The target was the PARCEL domain protein of Mycoplasma leachii.

Target sequence: MFSKTKLFNGDITKWNISNVTSMRQMFQGAKGFKRSLSSWKPIKVTHAKDFRKDAESNIPKENLPKFSEEILKTL

Starting nanobody, numbered sequentially along the chain: QVQLVESGGGLVQAGGSLRLSCAASGSSYSPNAMGWYRQAPGKQRDFLAVIFRGGFTLYADSVKGRFTISRDNAKNTAYLQMNSLKVEDTAVYYCAAVTFSYSFQEYWGQGTQVTVSS

Backbone model:
Amino acid sequence: MFSKTKLFNGDITKWNISNVTSMRQMFQGAKGFKRSLSSWKPIKVTHAKDFRKDAESNIPKENLPKFSEEILKTL
Amino acid sequence: QVQLVESGGGLVQAGGSLRLSCAASGSSYSPNAMGWYRQAPGKQRDFLAVIFRGGFTLYADSVKGRFTISRDNAKNTAYLQMNSLKVEDTAVYYCAAVTFSYSFQEYWGQGTQVTVSS
């Protein structure tokens, strides 16, 4: 069964996130998430609090979306 | 260990609306993502919509504008509001949930039948 690929619709790093305004809690508690999201350039995101809450060591800074400095301070 | 139970399916006339619910149990946290898929007889399971804990959503082009996914994190429940239903929307609708707590895990419901008559 290929259900994993259908839930994520393929590689999530290739999703079009250019119009997303909030990424709050998106990967909260995601200690098993191991992909890099550094290809995401979330130019319209204004709210990302708790994006990686309880998973900070599993999603290090180099694997985060390219958030602005202001958003990075709010994580 | 997450169990998903779909409800709200049934028979509806074309142009009508239905709201599906998917309740998740067996976890102390809301799943990181919940989504809906459907499968018509003899066809592959097709992605419809996904919603993440914080409200981020994506939709398949075939249902964008007609279907709306939402979730209630306190109830660990996702909803699919289906408007302007067409005969080709007839399928078994499956809820799915994803957690990343220790490893990637994906869970599926048993499905609920939606039948759209002309």
């Amino acid at each position: 069964m290929f259900s994993k690929t259908k839930l994520f619709n393929g590689d999530i790093t290739k999703w079009n996130i250019s119009n997303v305004t909030s990424m709050r809690q998106m990967f909260q508690g995601a200690k098993g998430f191991k992909r890099s999201l550094s290809s995401w350039k979330p130019i319209k995101v204004t709210h990302a609090k708790d994006f990686r809450k309880d998973a900070e060591s599993n999603i290090p800074k180099e694997n985060l979306p390219k958030f602005s400095e202001e958003i990075l301070k709010t994580l | 260990q997450v169990q998903l139970v779909e409800s709200g399916g049934g028979l509806v006339q074309a142009g009508g609306s239905l709201r599906l619910s998917c309740a998740a149990s067996g976890s102390s946290y809301s799943p990181n993502a919940m989504g809906w898929y459907r499968q018509a007889p003899g066809k592959q399971r097709d992605f419809l919509a996904v919603i993440f804990r914080g409200g981020f959503t994506l939709y398949a082009d075939s249902v964008k504008g007609r279907f709306t996914i939402s979730r209630d994190n306190a109830k660990n429940t996702a909803y699919l509001q289906m408007n302007s239903l067409k005969v080709e929307d007839t399928a078994v609708y499956y809820c799915a949930a994803v957690t990343f707590s220790y490893s990637f895990q994906e869970y599926w419901g048993q499905g609920t039948q939606v039948t759209v008559s002309s």

All structures and binding effects described here were inferred by computation, not observed in experiments.

The first mutant combined F52Q in CDR2 with F100Q in CDR3 and was predicted to weaken binding severely. In the starting design, the binder's Phe52 lay against target Phe8, Trp15, Met26 and Phe27, while its Phe100 met target Phe8, Phe27, Ala30, Gly32 and Phe33. The mutant could not be placed reliably, probably because polar glutamines suit this largely hydrophobic surface poorly. The starting design remained the parent.

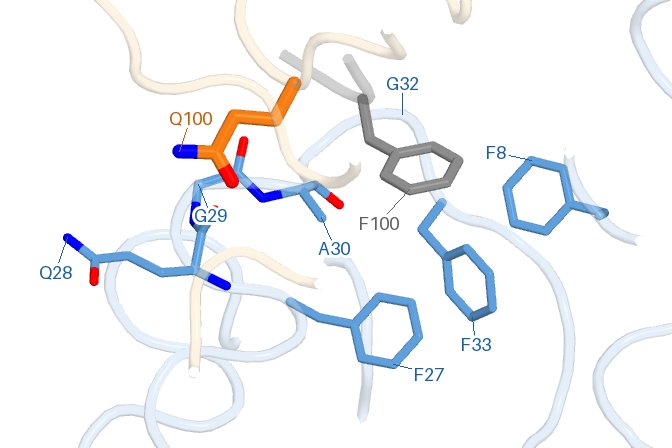
F100Q overlaid on the earlier pose near target Phe8, Phe27 and Phe33, with the old side chain gray, the new one orange and target residues blue. These views use one predicted model apiece and draw its polar contacts as dashes; some don't hold up in repeat predictions, and the text doesn't count them.

Pairing F100W with E106I, both in CDR3, gave a predicted gain. Trp100 kept the phenylalanine's contacts, including backbone hydrogen bonds to target Lys31 and Gly32. Ile106 rested against target Lys4 and Phe8, whereas the glutamate had only grazed target Leu7. Added nonpolar contact may have outweighed the loss of hydrogen bonds from binder Tyr37 to the target backbone, although neither substitution was tested alone. This mutant became the parent.

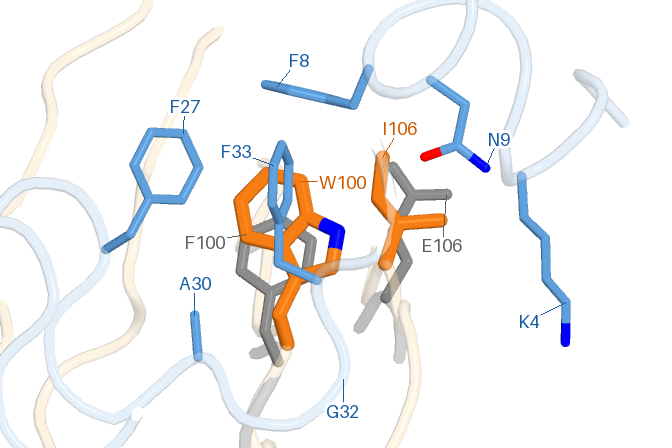
F100W and E106I with target Lys4, Phe8, Phe27 and Phe33.

R53S, in CDR2, was predicted to weaken binding. Arg53 had lain along target Gln25 and Gln28, but serine, presumably too short, made no lasting contact. The pose shifted, and binder Asn32 lost its hydrogen bond to the target's Gln28 backbone. The parent was kept.

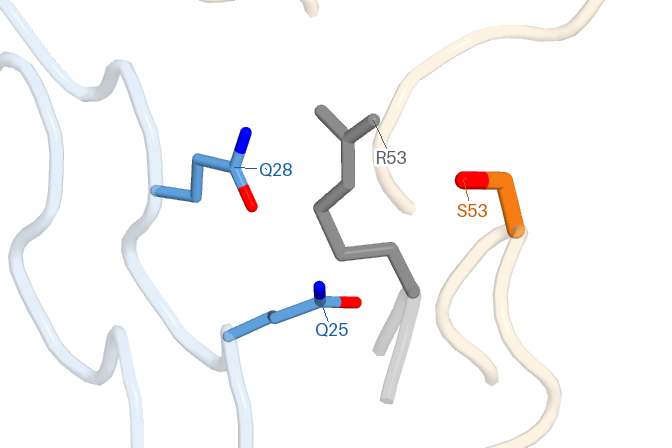
R53S beside target Gln25 and Gln28.

F56Y, also in CDR2, brought a large predicted loss and was discarded. Phe56 had contacted target Trp15, Val20 and Met26, and no dependable pose emerged with tyrosine. The added hydroxyl may have been hard to accommodate among these nonpolar side chains.

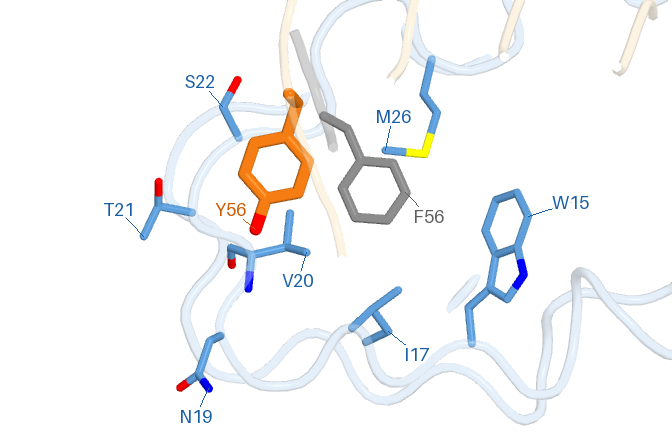
F56Y near target Trp15, Val20 and Met26.

With G54T in the same loop, binding was predicted to weaken. Gly54 had brushed target Ser22, Arg24 and Gln25, whereas threonine held no stable contact. The binder moved, losing the Asn32 hydrogen bond and the contact of Arg53 with target Gln25. Close approach here may depend on glycine's small size or backbone freedom, and glycine was retained.

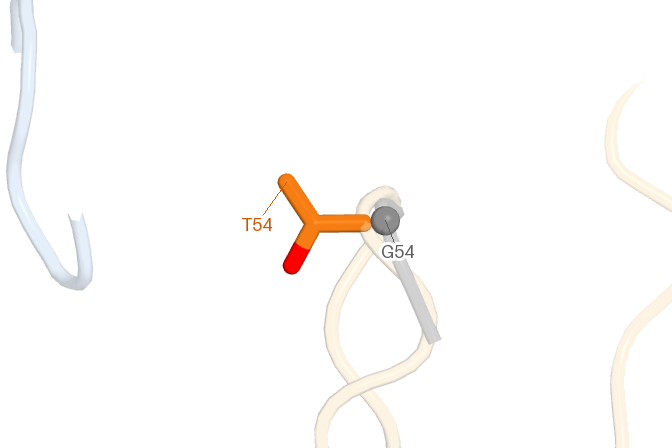
G54T, with the old binder overlaid on the new pose and no target residue near enough to draw.

R53L was predicted to strengthen binding. Leucine kept the contact with target Gln25, though not with Gln28, and binder Gly54 gained a backbone hydrogen bond to target Arg24. Together with the serine result, this suggested that position 53 needed some aliphatic bulk but no charge. The mutant became the parent, despite bringing binder Arg45 near the similarly charged target Lys4.

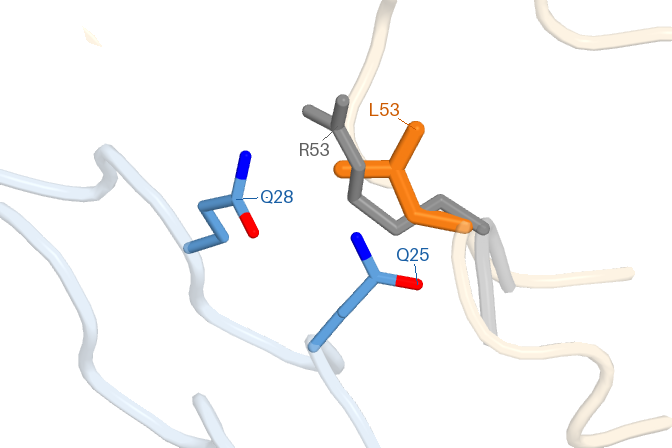
R53L beside target Gln25 and Gln28.

Y102T, in CDR3, left predicted binding essentially unchanged. Both residues only skimmed target Gly32, so the ring apparently contributed little. Binder Arg45 was no longer close to target Lys4, to no evident benefit, and the parent stood.

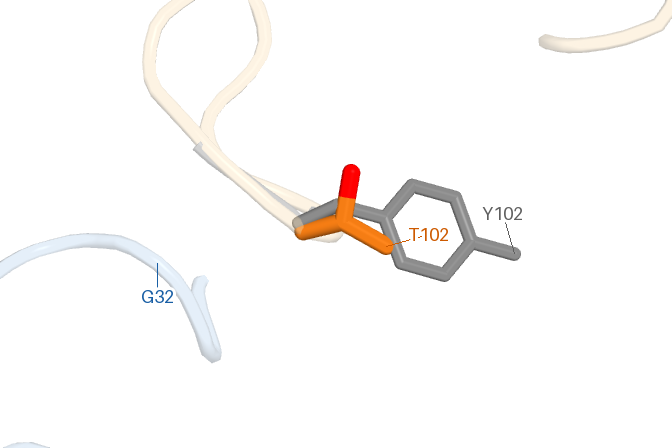
Y102T near target Gly32.

The combination of L53T, F56L, Y102V and S103T produced a large predicted loss. In a different pose, Thr53 lost target Gln25, and Leu56 retained only a faint contact with target Met26 from the patch Phe56 had covered. Binder positions 102 and 103 stayed peripheral. The CDR2 substitutions were thus the likelier cause, but the effects were not separated, and none was carried forward.

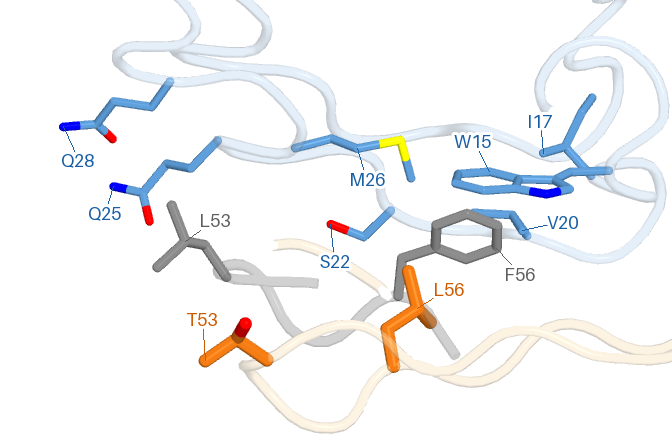
F56L and L53T with target Trp15, Val20, Gln25 and Met26.

A33I, in CDR1, was predicted to weaken binding. Like alanine, isoleucine contacted target Phe8. Several contacts formed elsewhere, while binder Phe56 lost target Trp15. The larger side chain may have disturbed the fit of its neighbors, though the contacts gave no clear explanation. The parent was unchanged.

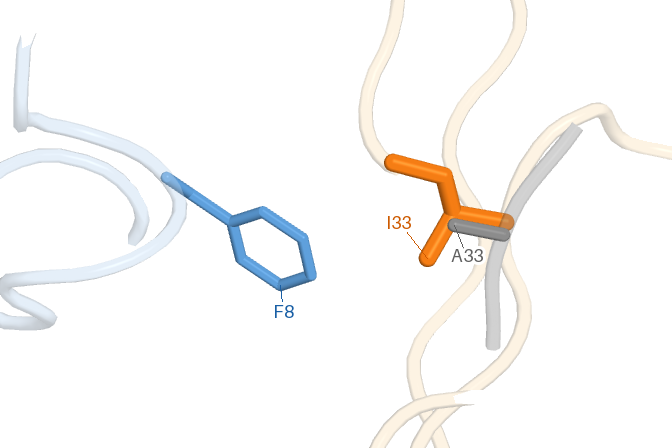
A33I beside target Phe8.

Combining A33I with F56A, S101R and F104L yielded a predicted gain. Ile33 now met target Trp15 instead of Phe8, binder Val50 also reached Trp15, and binder Asn32 gained a hydrogen bond to the target's Met26 backbone. Ala56 made only slight contacts, Arg101 was as marginal as the serine before it, and Leu104 kept target Asn9 but gave up Phe8. Since A33I alone had been unfavorable, the smaller residues at 56 or 104 may have allowed a different fit around Trp15. All four substitutions passed into the new parent.

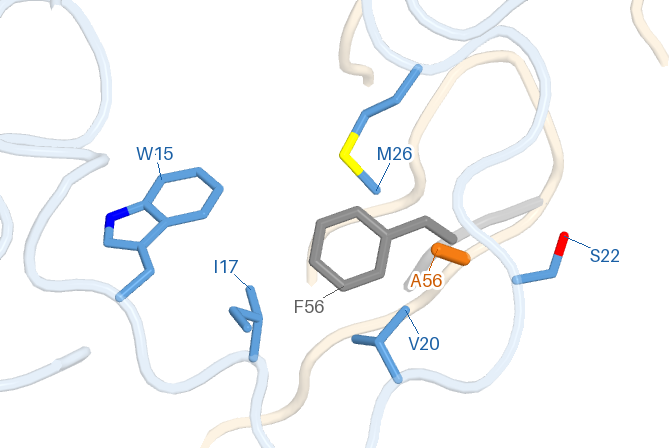
F56A near target Trp15, Val20 and Met26.

F52Y together with L104S was predicted to weaken binding sharply. Tyr52 still contacted target Trp15 and Met26, but Ser104 lost target Asn9. Binder Val50 also parted from target Trp15, and binder Trp100 from target Gly32. Either increase in polarity could have been responsible, and the mutant was set aside.

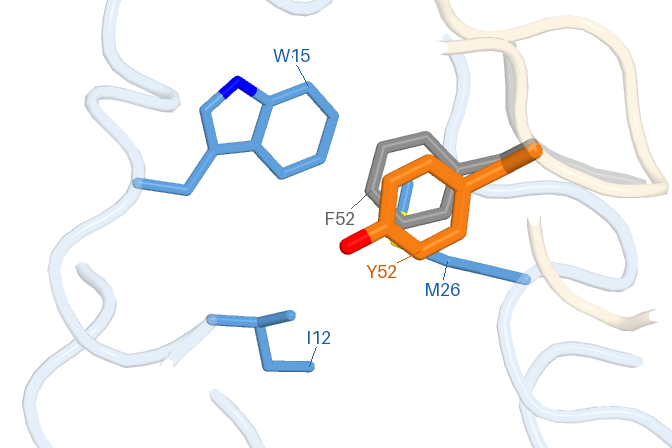
F52Y with target Ile12, Trp15 and Met26.

A large predicted loss followed from F52V, L53Y, L104K and I106L. In the parent, the two CDR2 positions covered target Trp15, Met26, Gln25 and Gln28, and the two CDR3 positions covered target Phe8 and Asn9. The mutant had no trustworthy pose, so no single cause could be identified, although removing the ring at 52 was a plausible contributor. The parent was retained.

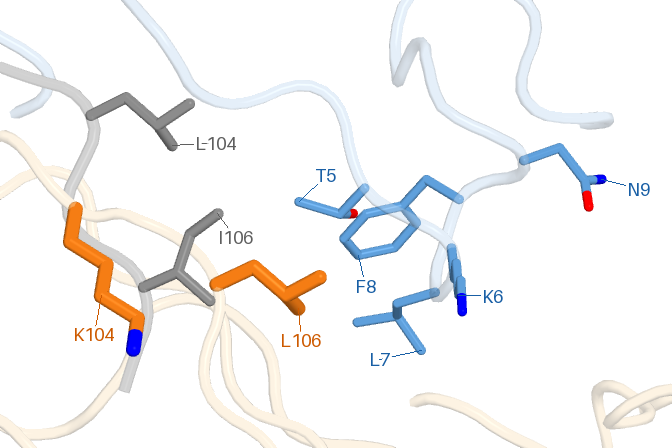
I106L and L104K near target Leu7, Phe8 and Asn9.

F52Y on its own was predicted to weaken binding greatly and was not kept. Tyrosine met target Trp15 and Met26 just as phenylalanine had, so lost contacts did not explain the result. One possibility was that the hydroxyl became buried without a hydrogen-bonding partner. This substitution could therefore have accounted for much of the loss seen with L104S.

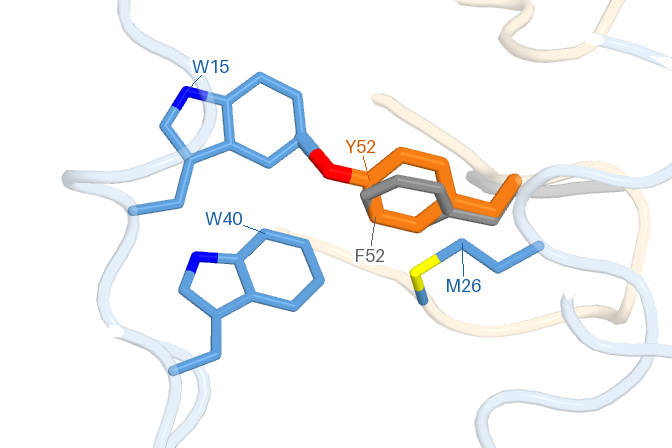
F52Y with target Trp15, Met26 and Trp40.

I33D caused a large predicted loss. Aspartate lay against target Phe8 rather than Trp15, binder Asn32 lost its bond to target Met26, and binder Trp100 lost target Phe27 and Gly32. A carboxylate is costly to strip of water, which probably made it a poor match for this aromatic patch. Ile33 stayed in the parent.

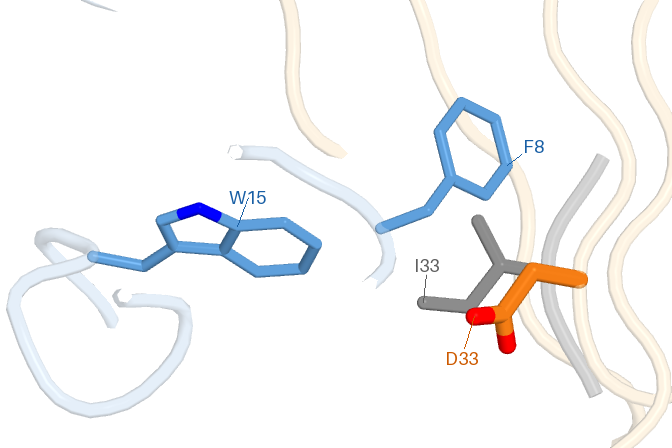
I33D with target Phe8 and Trp15.

For P31F, in CDR1, binding was predicted to strengthen. Neither residue made sustained contact with the target, and the only new contact joined binder Leu104 to target Gly10. The effect was presumably indirect, perhaps a change in loop conformation on removing proline. This mutant became the parent.

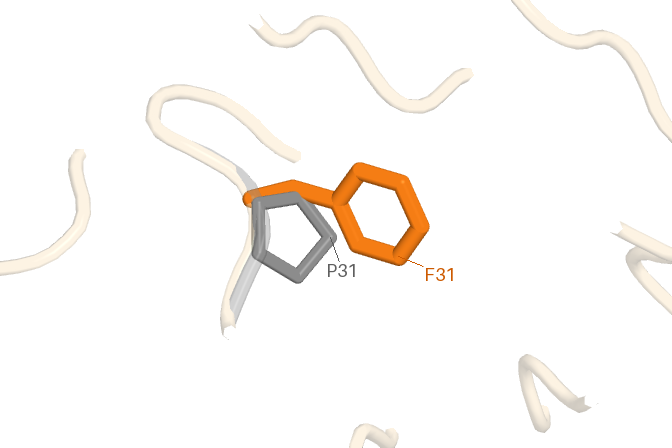
P31F, with no target residue near enough to draw.

F52Y paired with I106F was predicted to weaken binding substantially. Tyr52 again kept target Trp15 and Met26, Phe106 held target Phe8 but not Asn9, and binder Leu104 lost target Gly10. A backbone hydrogen bond from binder Gly54 to target Arg24 did not compensate. Because F52Y alone had been so costly, the effect of I106F remained uncertain, and neither was adopted.

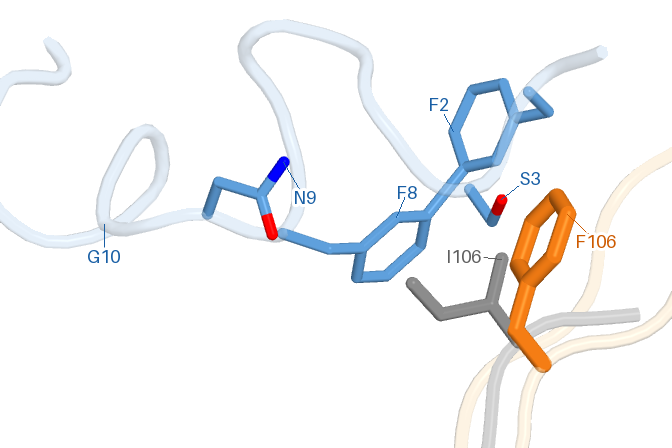
I106F near target Phe2, Phe8 and Asn9.

S103Y, in CDR3, made no appreciable difference to predicted binding. Tyrosine, like serine, only grazed target Gly32, consistent with a position at the edge of the interface. Binder Phe47 and Leu58 gained contacts with target Phe2 without clear effect, and the parent was kept.

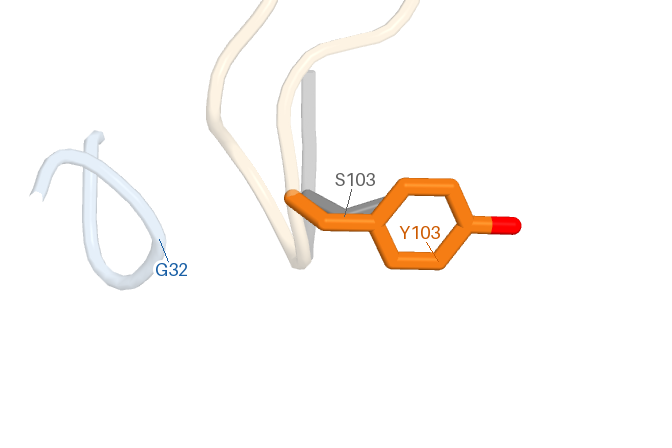
S103Y near target Gly32.

L58N in CDR2 with R101D in CDR3 gave a large predicted loss. Asn58 lost the leucine's contact with target Trp15, and Asp101 skimmed only Gly32 of the target's Gly29–Gly32 stretch. The pose shifted, separating binder Trp100 from target Gly32 and binder Leu104 from target Gly10. Reduced nonpolar cover of Trp15 was a plausible cause, but the charge reversal could not be excluded. Neither substitution was carried forward.

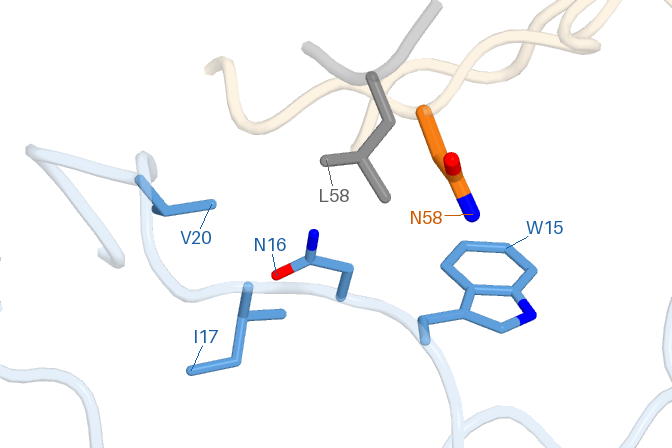
L58N near target Trp15 and Ile17.

The best design overall was the parent obtained with P31F. It carried P31F, A33I, R53L, F56A, F100W, S101R, F104L and E106I, had a confidently modelled interface, and was predicted to bind far more strongly than the starting nanobody.

Final sequence: QVQLVESGGGLVQAGGSLRLSCAASGSSYSFNIMGWYRQAPGKQRDFLAVIFLGGATLYADSVKGRFTISRDNAKNTAYLQMNSLKVEDTAVYYCAAVTWRYSLQIYWGQGTQVTVSS

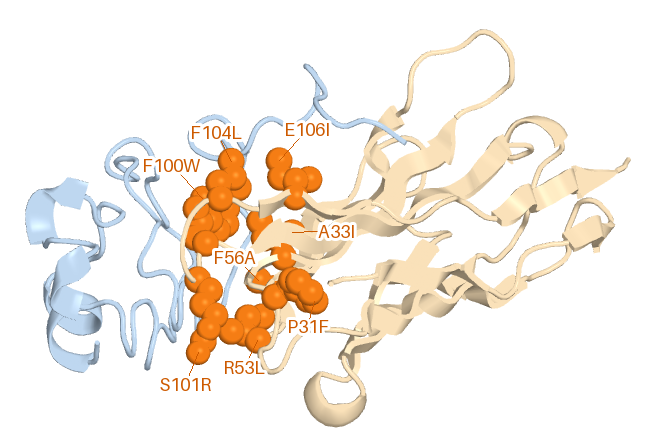
The final complex, with the target pale blue, the binder pale orange and side chains differing from the start as orange spheres.

Overall, the predictions favored hydrophobic side chains against the target's aromatic loop residues, supported by hydrogen bonds to its backbone. Binder Ile33, Val50, Phe52 and Leu58 surrounded target Trp15, with Phe52 also meeting Met26. Binder Trp100 contacted target Ile12, Phe27, Ala30, Gly32 and Phe33, while binder Val98 and Ile106 covered target Phe8. The hydrogen bonds ran from binder Asn32 to target Met26 and Gln28, and from the Trp100 backbone to target Lys31 and Gly32.

The preferred binder had phenylalanine at 52, a large aromatic at 100, leucine at 53, glycine at 54 and aliphatic residues at 58, 104 and 106, although several of these were varied only in combination. Isoleucine at 33 was favored only alongside other substitutions, including alanine at 56. Phe31 appeared to help indirectly, and positions 102 and 103 tolerated the single substitutions tried. The predictions argued against tyrosine at 52 or 56, aspartate at 33, serine at 53 and threonine at 54, and more generally against replacing nonpolar residues around target Trp15 with polar ones.